The target is a DNA photolyase from a Marinimicrobia bacterium, possibly a single domain of it: MQAAVPSNIFVSWSMNPQVFIDHEEARTATINQRLQSARQLADAGIIVGFHFHPIVYYHGWNADYNELINRIMDMFSPSEVGLISFGTLTFIKPAIKSLRMASMRSKILQMPFADAAGKISYPIDTKKKIFSGLWDVFKPWQDKVFFYFCMEDRQIWESVFGRCYETNDDFENDLFNSVSKKLHNNSEPIISQKF

The starting binder is a nanobody of 119 residues: QVQLVESGGGLVQAGGTLKLSCAASGSTSNIVKMAWYRQAPGKQRELVASITRGDNTDYADSVKGRFTISKDNAENTLYLRMNSLKPEDTAVYYCKASSTTYDPFNRYWGQGTQVTVSS

Folding the sequences together gives this model.
């Protein structure tokens, strides 16, 4: 018997291709297990979210992320998904300053980072290639799901999404409003991150 | 594995109505989303409508308000009710089913049914 689910619950999942999970995230759920769990919660009326963080640049990354994204779009309706975020490997200090942006993230987006003291970051042209690649595959959902970058500067936002928020408060308000419309209530979302 | 068989296509005058059916058989318990796609001659296959196991629907902008997707879980059948048909709706319509990641083929396609809308 399925218990009634509070209308303000939002649950999110970290998304990476299985090859990355096997290599870097041993002892965590497989991508298939994560997607199945997310599907079960969506079946129960819970709004879900997906965090592509950290996106890793390696031989075959484009094909692997394209397949993962198409699997997500094959398994879910955009109305069941509250947000999707993108982030590459990022230094610790920027992550701390992005904590307000990641207030949705601070509990459910805490990824195990393999960064070396926060000094490793891809060159900006590589970041644009990575983010535009994922964004383009999501084309059917671009107008139906809230997308954002974790810990990225205005240049990345403008180059990929064609816009950027003027303040963190504007971003947080828009995120809250977008997710709340799908939650069917006026309460602040209760966020739970799963791995 | 899953087999999908479409039916209900045909020739109809503009403004008319058709109802497409897609019967699913085989290992259907793992199906999480079903969809209708269409492909007109010389064009790419495009999503028309989808419905998830959670009953959440999605529609292409070009068909919103005219088409309705639905399912009958007891009969494992997907439907597309098409109202106010236009010549631009002329295409082969394909049923698609997506399963959980336990199935080595997580996407299944039907053979298609032709819809032709005359002016």
């Amino acid at each position: 018997m399925q218990a009634a689910v509070p209308s303000n619950i939002f649950v999110s999942w970290s998304m990476n291709p299985q090859v990355f999970i096997d290599h870097e995230e041993a002892r965590t759920a497989t991508i298939n297990q994560r997607l199945q769990s997310a599907r079960q919660l969506a079946d129960a009326g819970i709004i879900v979210g997906f965090h592509f963080h950290p996106i890793v640049y390696y031989h075959g990354w484009n094909a692997d992320y394209n397949e993962l994204i198409n699997r997500i779009m094959d398994m879910f309706s955009p109305s069941e998904v509250g947000l999707i975020s993108f982030g590459t490997l990022t230094f610790i200090k920027p992550a701390i300053k992005s904590l307000r942006m990641a207030s949705m993230r601070s509990k459910i987006l805490q990824m195990p980072f393999a960064d070396a003291a926060g000094k490793i970051s891809y060159p900006i042209d590589t970041k644009k290639k990575i983010f535009s690649g994922l964004w383009d595959v999501f084309k059917p959902w671009q107008d139906k799901v809230f997308f954002y970058f974790c810990m990225e500067d205005r240049q990345i936002w403008e180059s990929v999404f064609g816009r950027c928020y003027e303040t963190n408060d504007d971003f947080e308000n828009d995120l809250f409003n977008s997710v709340s419309k799908k939650l069917h209530n006026n309460s602040e979302p209760i966020i739970s991150q799963k791995f | 594995q899953v087999q999908l068989v479409e039916s209900g296509g045909g020739l109809v005058q503009a403004g008319g109505t058709l109802k497409l059916s897609c019967a699913a058989s085989g290992s259907t318990s793992n199906i999480v989303k079903m969809a209708w796609y269409r492909q007109a001659p010389g064009k790419q296959r495009e999503l028309v409508a989808s419905i998830t196991r959670g009953d959440n629907t999605d529609y292409a902008d070009s068909v919103k308000g005219r088409f309705t997707i639905s399912k009958d879980n007891a009969e494992n059948t997907l439907y597309l009710r098409m109202n106010s048909l236009k010549p631009e709706d002329t295409a082969v319509y394909y049923c698609k089913a997506s399963s959980t990641t336990y199935d080595p083929f997580n996407r299944y396609w039907g053979q298609g049914t032709q819809v032709t809308v005359s002016s």

The site is largely helical. It includes the target's Arg39 and Asp43, a stretch running from Asn70 to Glu80, and Lys144 in a loop. The nanobody meets it with all three of its binding loops, CDR1, CDR2 and CDR3, and is numbered sequentially, without an antibody numbering scheme. Every structure here, and every gain, loss or tie, is computed rather than measured. Each variant is made from the working design, the best so far, and compared with it.

## Lysine at 58

Lysine in place of the binder's Asp58 seems, in the prediction, to hurt binding badly. Asp58, in CDR2, rests against the target's Pro78 and forms a salt bridge with its Lys144. The variant cannot be placed reliably on the target, probably because the mutation replaces that attraction with two positive charges facing each other.

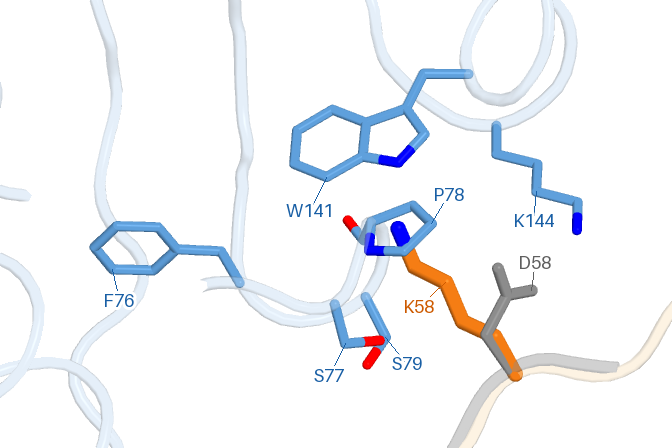
Lysine at 58, laid onto the earlier design's pose near the target's Pro78 and Lys144, with the old side chain gray, the new one orange and target residues blue. Only one of the repeated predictions is pictured each time, with dashes for its possible hydrogen bonds; a bond that most other predictions lack is treated as absent in the text.

## Proline at 53, tryptophan at 56

Proline in place of Arg53, together with tryptophan in place of Asn56, should lower computed affinity sharply. In CDR2, Arg53 forms a salt bridge with the target's Asp43, and Asn56 hydrogen-bonds to its Glu80. The variant has no dependable binding mode. Proline removes a charge and constrains the backbone while tryptophan adds bulk, and either could be responsible.

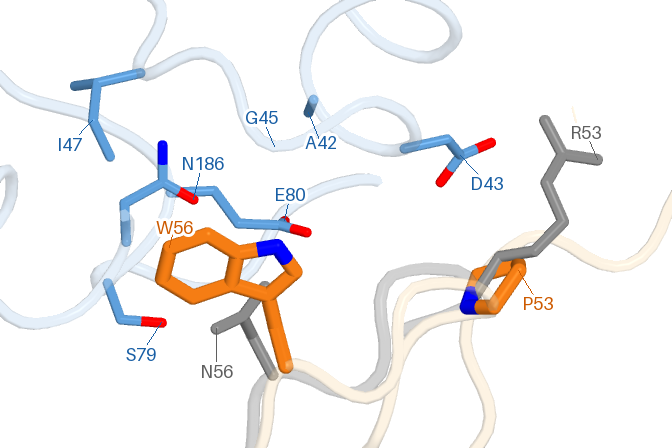
Proline at 53 and tryptophan at 56, with the target's Ala42, Asp43, Ser79 and Glu80.

## Tyrosine at 101

The variant with tyrosine in place of Thr101 is predicted to perform on par with the working design. Both side chains at this CDR3 position only graze the target's Arg71. The neighboring binder residue Tyr102 gains contact with the target's Glu67 and Arg71, but with no net benefit, and the mutation is not kept.

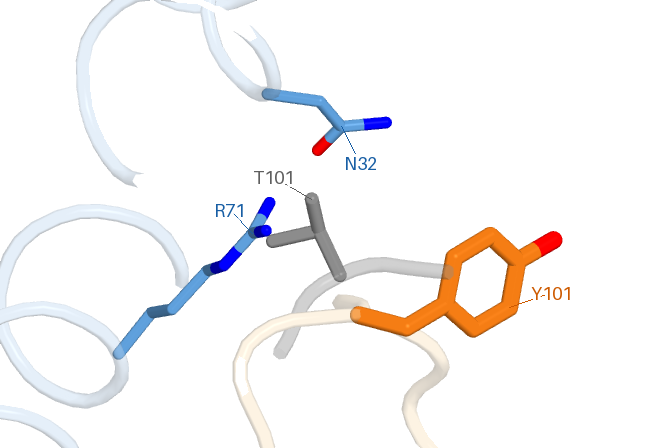
Tyrosine at 101, with the target's Asn32 and Arg71.

## Tryptophan at 58

Once tryptophan stands in place of Asp58, the binder is expected to grip far more loosely. No reliable complex emerges. An aromatic ring might in principle lie against the target's Pro78, but it cannot supply the negative charge that pairs with Lys144.

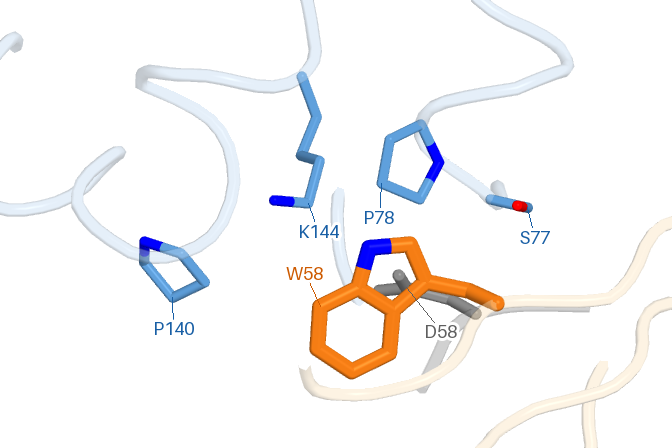
Tryptophan at 58, with the target's Pro78, Pro140 and Lys144.

## Isoleucine at 100, tyrosine at 103

Isoleucine in place of Thr100, with tyrosine in place of Asp103, appears to help predicted binding greatly. Neither original CDR3 residue has a persistent contact with the target. Ile100 now nestles against the target's Gln36, Arg39 and Met75, where a nonpolar side chain suits the methionine and the hydrocarbon stems of the other two. Tyr103 still makes no lasting contact.

The new packing is the more visible explanation, but the mutations arrive together, and replacing the charged aspartate could also matter. Both enter the working design.

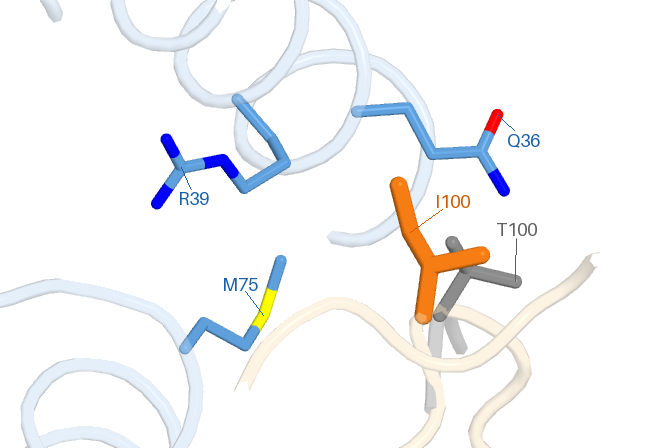
Isoleucine at 100, with the target's Gln36, Arg39 and Met75.

## Asparagine at 107

Asparagine in place of Arg107 should lower modelled affinity. This CDR3 arginine forms salt bridges with the target's Glu67 and Asp74. Asparagine manages only a hydrogen bond to Asp74, and the binder's Ile100 loses touch with the target's Arg39. A short, neutral amide seems a poor substitute for a long, positive side chain on this acidic patch.

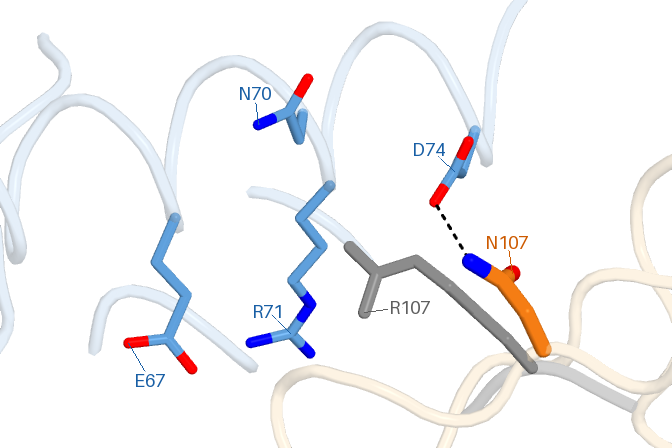
Asparagine at 107, with the target's Glu67, Asn70, Arg71 and Asp74.

## Tryptophan at 98, phenylalanine at 102

The variant with tryptophan in place of Ser98 and phenylalanine in place of Tyr102 performs far worse in the calculation. In CDR3, Ser98 lies against the target's Asp74 and hydrogen-bonds to its backbone, while Tyr102 only brushes the target's Asn32. The variant's position on the target is left uncertain. Crowding by tryptophan is a plausible cause, although the two mutations are not tested separately.

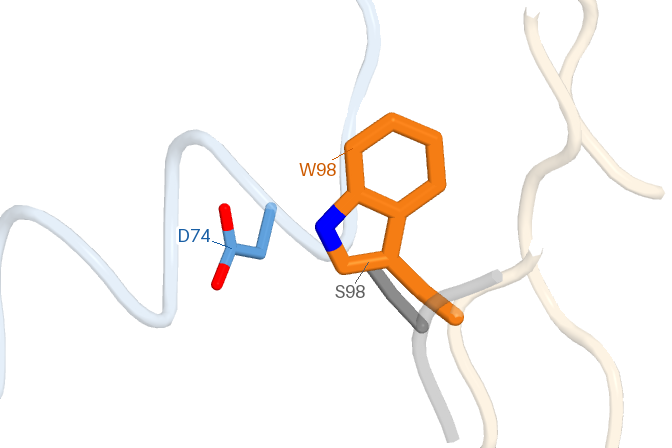
Tryptophan at 98, with the target's Asp74.

## Lysine at 52

With lysine in place of Thr52, the predicted grip becomes much looser. Thr52, in CDR2, fits against the target's Phe76, Ser77 and Glu80, and hydrogen-bonds to the glutamate. A positive charge near Glu80 might look attractive, yet no trustworthy complex results. Lysine is probably too long to reproduce the threonine's close-range bond.

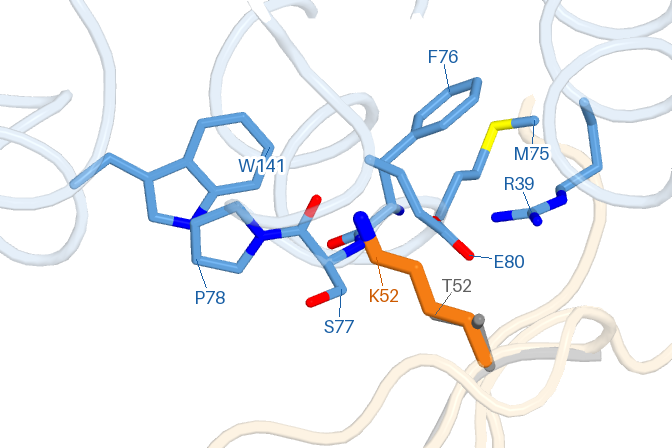
Lysine at 52, laid onto the earlier design's pose near the target's Phe76, Ser77 and Glu80.

## Lysine at 100

Lysine in place of Ile100 seems to hurt computed binding severely. The isoleucine lies against the target's Gln36, Arg39 and Met75, whereas the lysine variant finds no well-defined placement. A positive charge beside Arg39, on a spot that accepts a nonpolar side chain, is the likely difficulty.

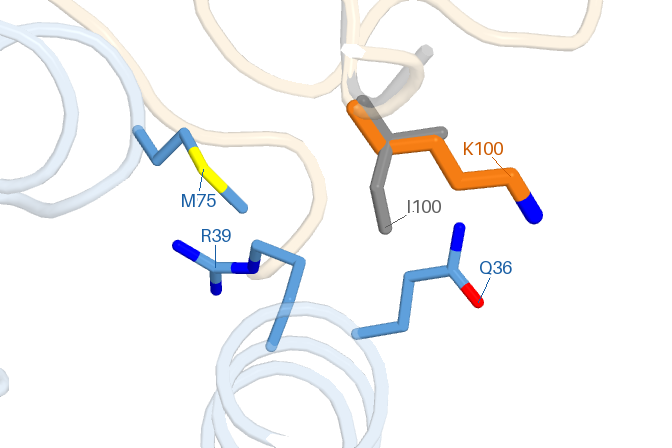
Lysine at 100, laid onto the earlier design's pose near the target's Gln36, Arg39 and Met75.

## Tyrosine at 107

Tyrosine in place of Arg107 should reduce predicted affinity. The salt bridges to the target's Glu67 and Asp74 give way to a glancing contact with Asp74. Elsewhere, the binder's Ile100 slips from the target's Arg39 and Met75, and its Lys33 no longer lies against Phe76. As with asparagine, losing the charge appears to unsettle other contacts too.

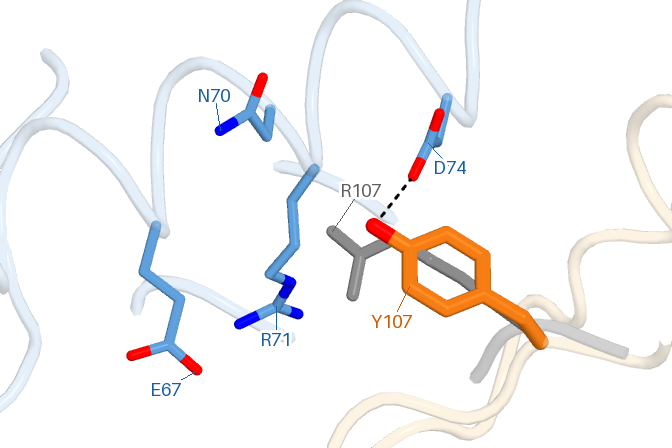
Tyrosine at 107, with the target's Glu67, Asn70, Arg71 and Asp74.

## Alanine at 56

The variant with alanine in place of Asn56 is predicted to perform better than the working design. Alanine gives up the hydrogen bond to the target's Glu80 but stays in contact with that residue. In CDR3, the backbone of Ile100 gains a hydrogen bond to the target's Arg71, and Tyr102 settles against Asn32.

The smaller side chain may let the whole binder seat better, though the local contacts alone do not explain the gain. Ala56 joins Ile100 and Tyr103 in the working design.

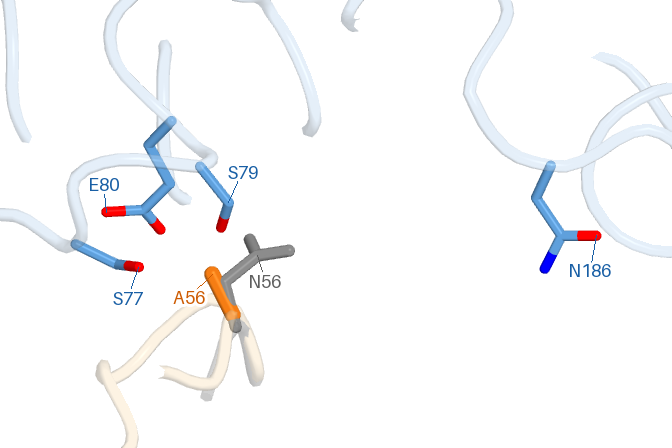
Alanine at 56, with the target's Ser77, Ser79 and Glu80.

## Isoleucine at 52

Once isoleucine stands in place of Thr52, the binder is expected to hold the target far more loosely. Isoleucine still touches the target's Phe76 and Ser77, but has no hydroxyl to offer Glu80. The binder's Arg53 loses its packing against the target's Asp43, Gly54 its backbone hydrogen bond to Asp43, and Lys33 its packing against Phe76. Together with the lysine variant, this suggests that position 52 needs to be both small and polar.

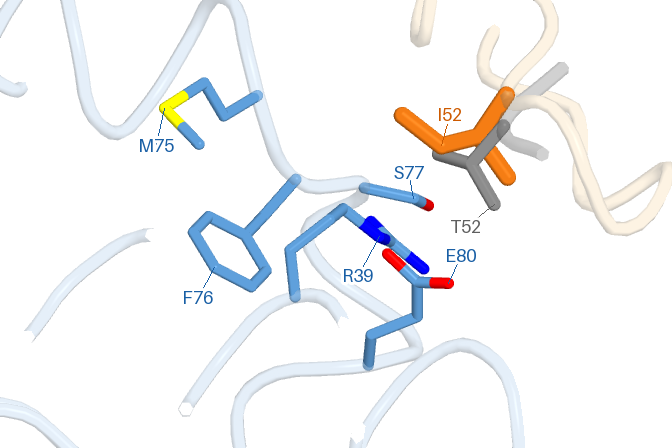
Isoleucine at 52, with the target's Phe76, Ser77 and Glu80.

## Tyrosine at 107 with Ala56

Tyrosine in place of Arg107, now in the design carrying Ala56, again seems to hurt predicted binding. Here the arginine's salt bridge is to the target's Asp74, which tyrosine scarcely reaches. The backbone hydrogen bond from the binder's Ile100 to the target's Arg71 also disappears. The preference for arginine thus holds in both backgrounds.

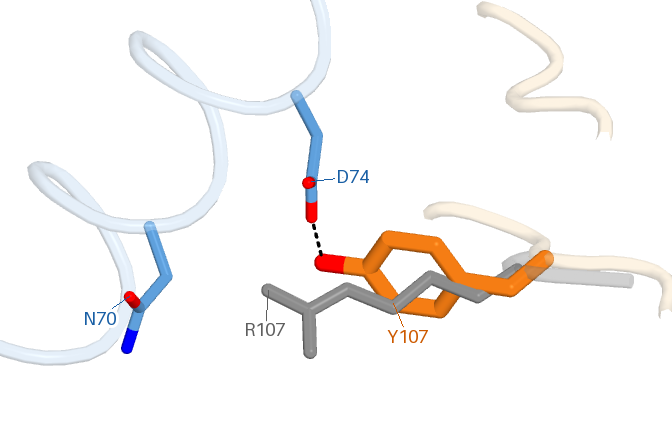
Tyrosine at 107, with the target's Asn70 and Asp74.

## Glycine at 58

Glycine in place of Asp58 should lower computed affinity steeply. Contact with the target's Pro78 and Lys144 vanishes, and the binder's Tyr102 leaves the target's Asn32. Glycine brings neither bulk nor repulsion, so the simplest reading of all three substitutions at 58 is that the aspartate and its salt bridge are themselves needed.

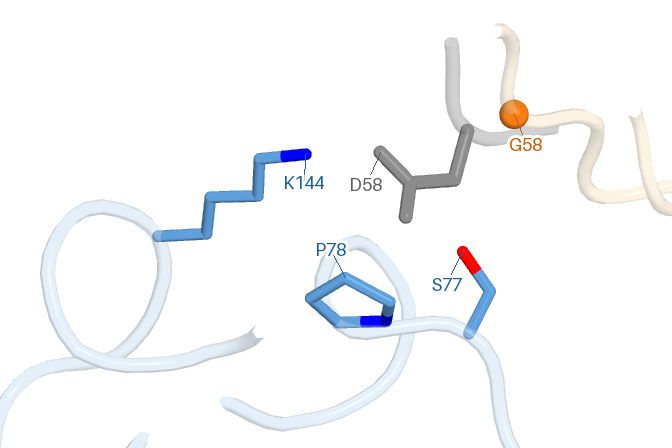
Glycine at 58, with the target's Ser77, Pro78 and Lys144.

## Histidine at 53, tyrosine at 101

The variant with histidine in place of Arg53 and tyrosine in place of Thr101 performs worse in the model. Histidine eases the like-charge approach to the target's Arg39, but trades the salt bridge with Asp43 for a hydrogen bond. Position 101 loses the backbone hydrogen bond it now makes to the target's Arg71, and the binder's Tyr102 parts from Asn32. Tyr101 is neutral in the starting design, where that bond is absent, so either mutation could contribute here.

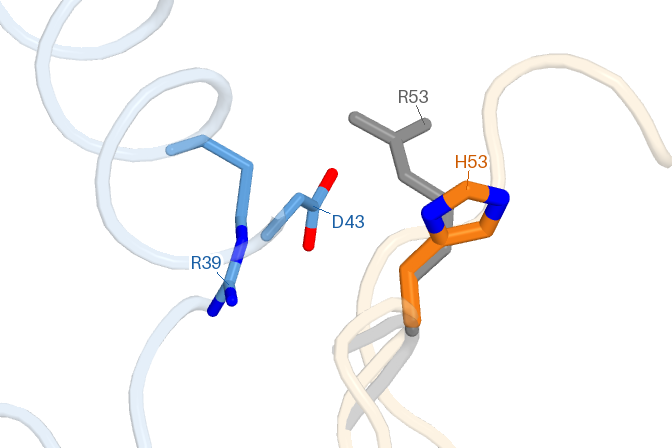
Histidine at 53, with the target's Arg39 and Asp43.

## Leucine at 102

With leucine in place of Tyr102, the binder is expected to grip about as tightly as the working design. Tyrosine lies against the target's Asn32 and Arg71, and leucine keeps only the contact with Asn32. The aromatic ring therefore appears dispensable, but the mutation offers no gain and is not kept.

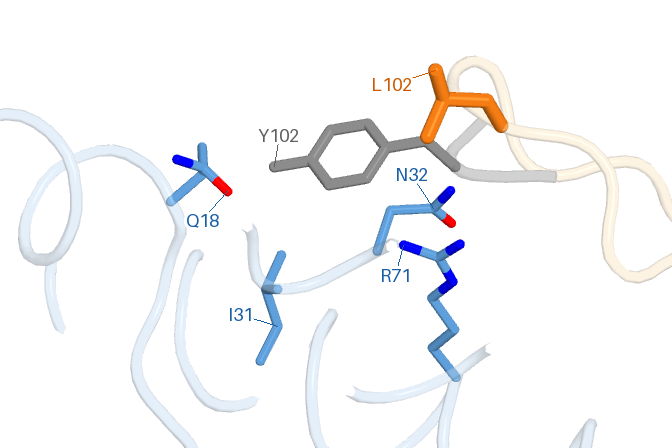
Leucine at 102, with the target's Asn32 and Arg71.

## What the target wants

The best design overall carries Ala56, Ile100 and Tyr103, and is predicted to bind far better than the starting nanobody: QVQLVESGGGLVQAGGTLKLSCAASGSTSNIVKMAWYRQAPGKQRELVASITRGDATDYADSVKGRFTISKDNAENTLYLRMNSLKPEDTAVYYCKASSITYYPFNRYWGQGTQVTVSS

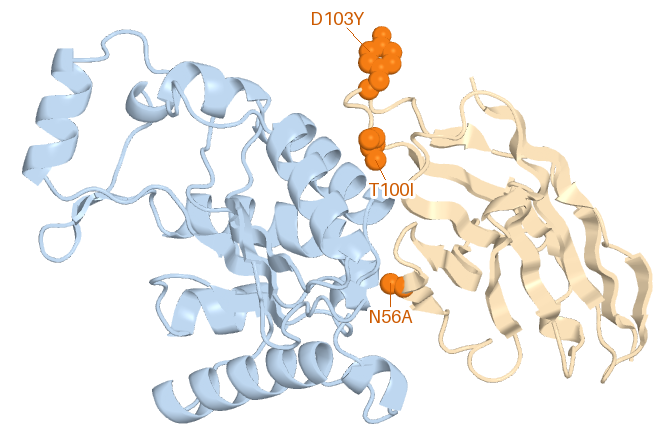
The final complex, with the target pale blue, the binder pale orange and the side chains that differ from the start as orange spheres.

The predictions favor charges that complement the target: binder Asp58 opposite Lys144, and binder Arg107 opposite Asp74. Arg53 opposite Asp43 and a small Ser98 beside Asp74 also look worth keeping, although each is changed only alongside another mutation. The binder's Val32, Lys33, Gly54 and Lys96 make contacts in both the starting and final designs, but are never varied.

Near the target's Glu80, the predictions favor threonine's compact hydroxyl at 52 and a small alanine at 56. At 100 they favor nonpolar isoleucine against the target's Met75, introduced together with Tyr103. Position 102 accepts tyrosine or leucine, while Thr101 is safer retained for its backbone bond to the target's Arg71. The changes to avoid are loss of the native charge at 58 or 107, a long or nonpolar side chain at 52, and a positive charge at 100 beside the target's Arg39.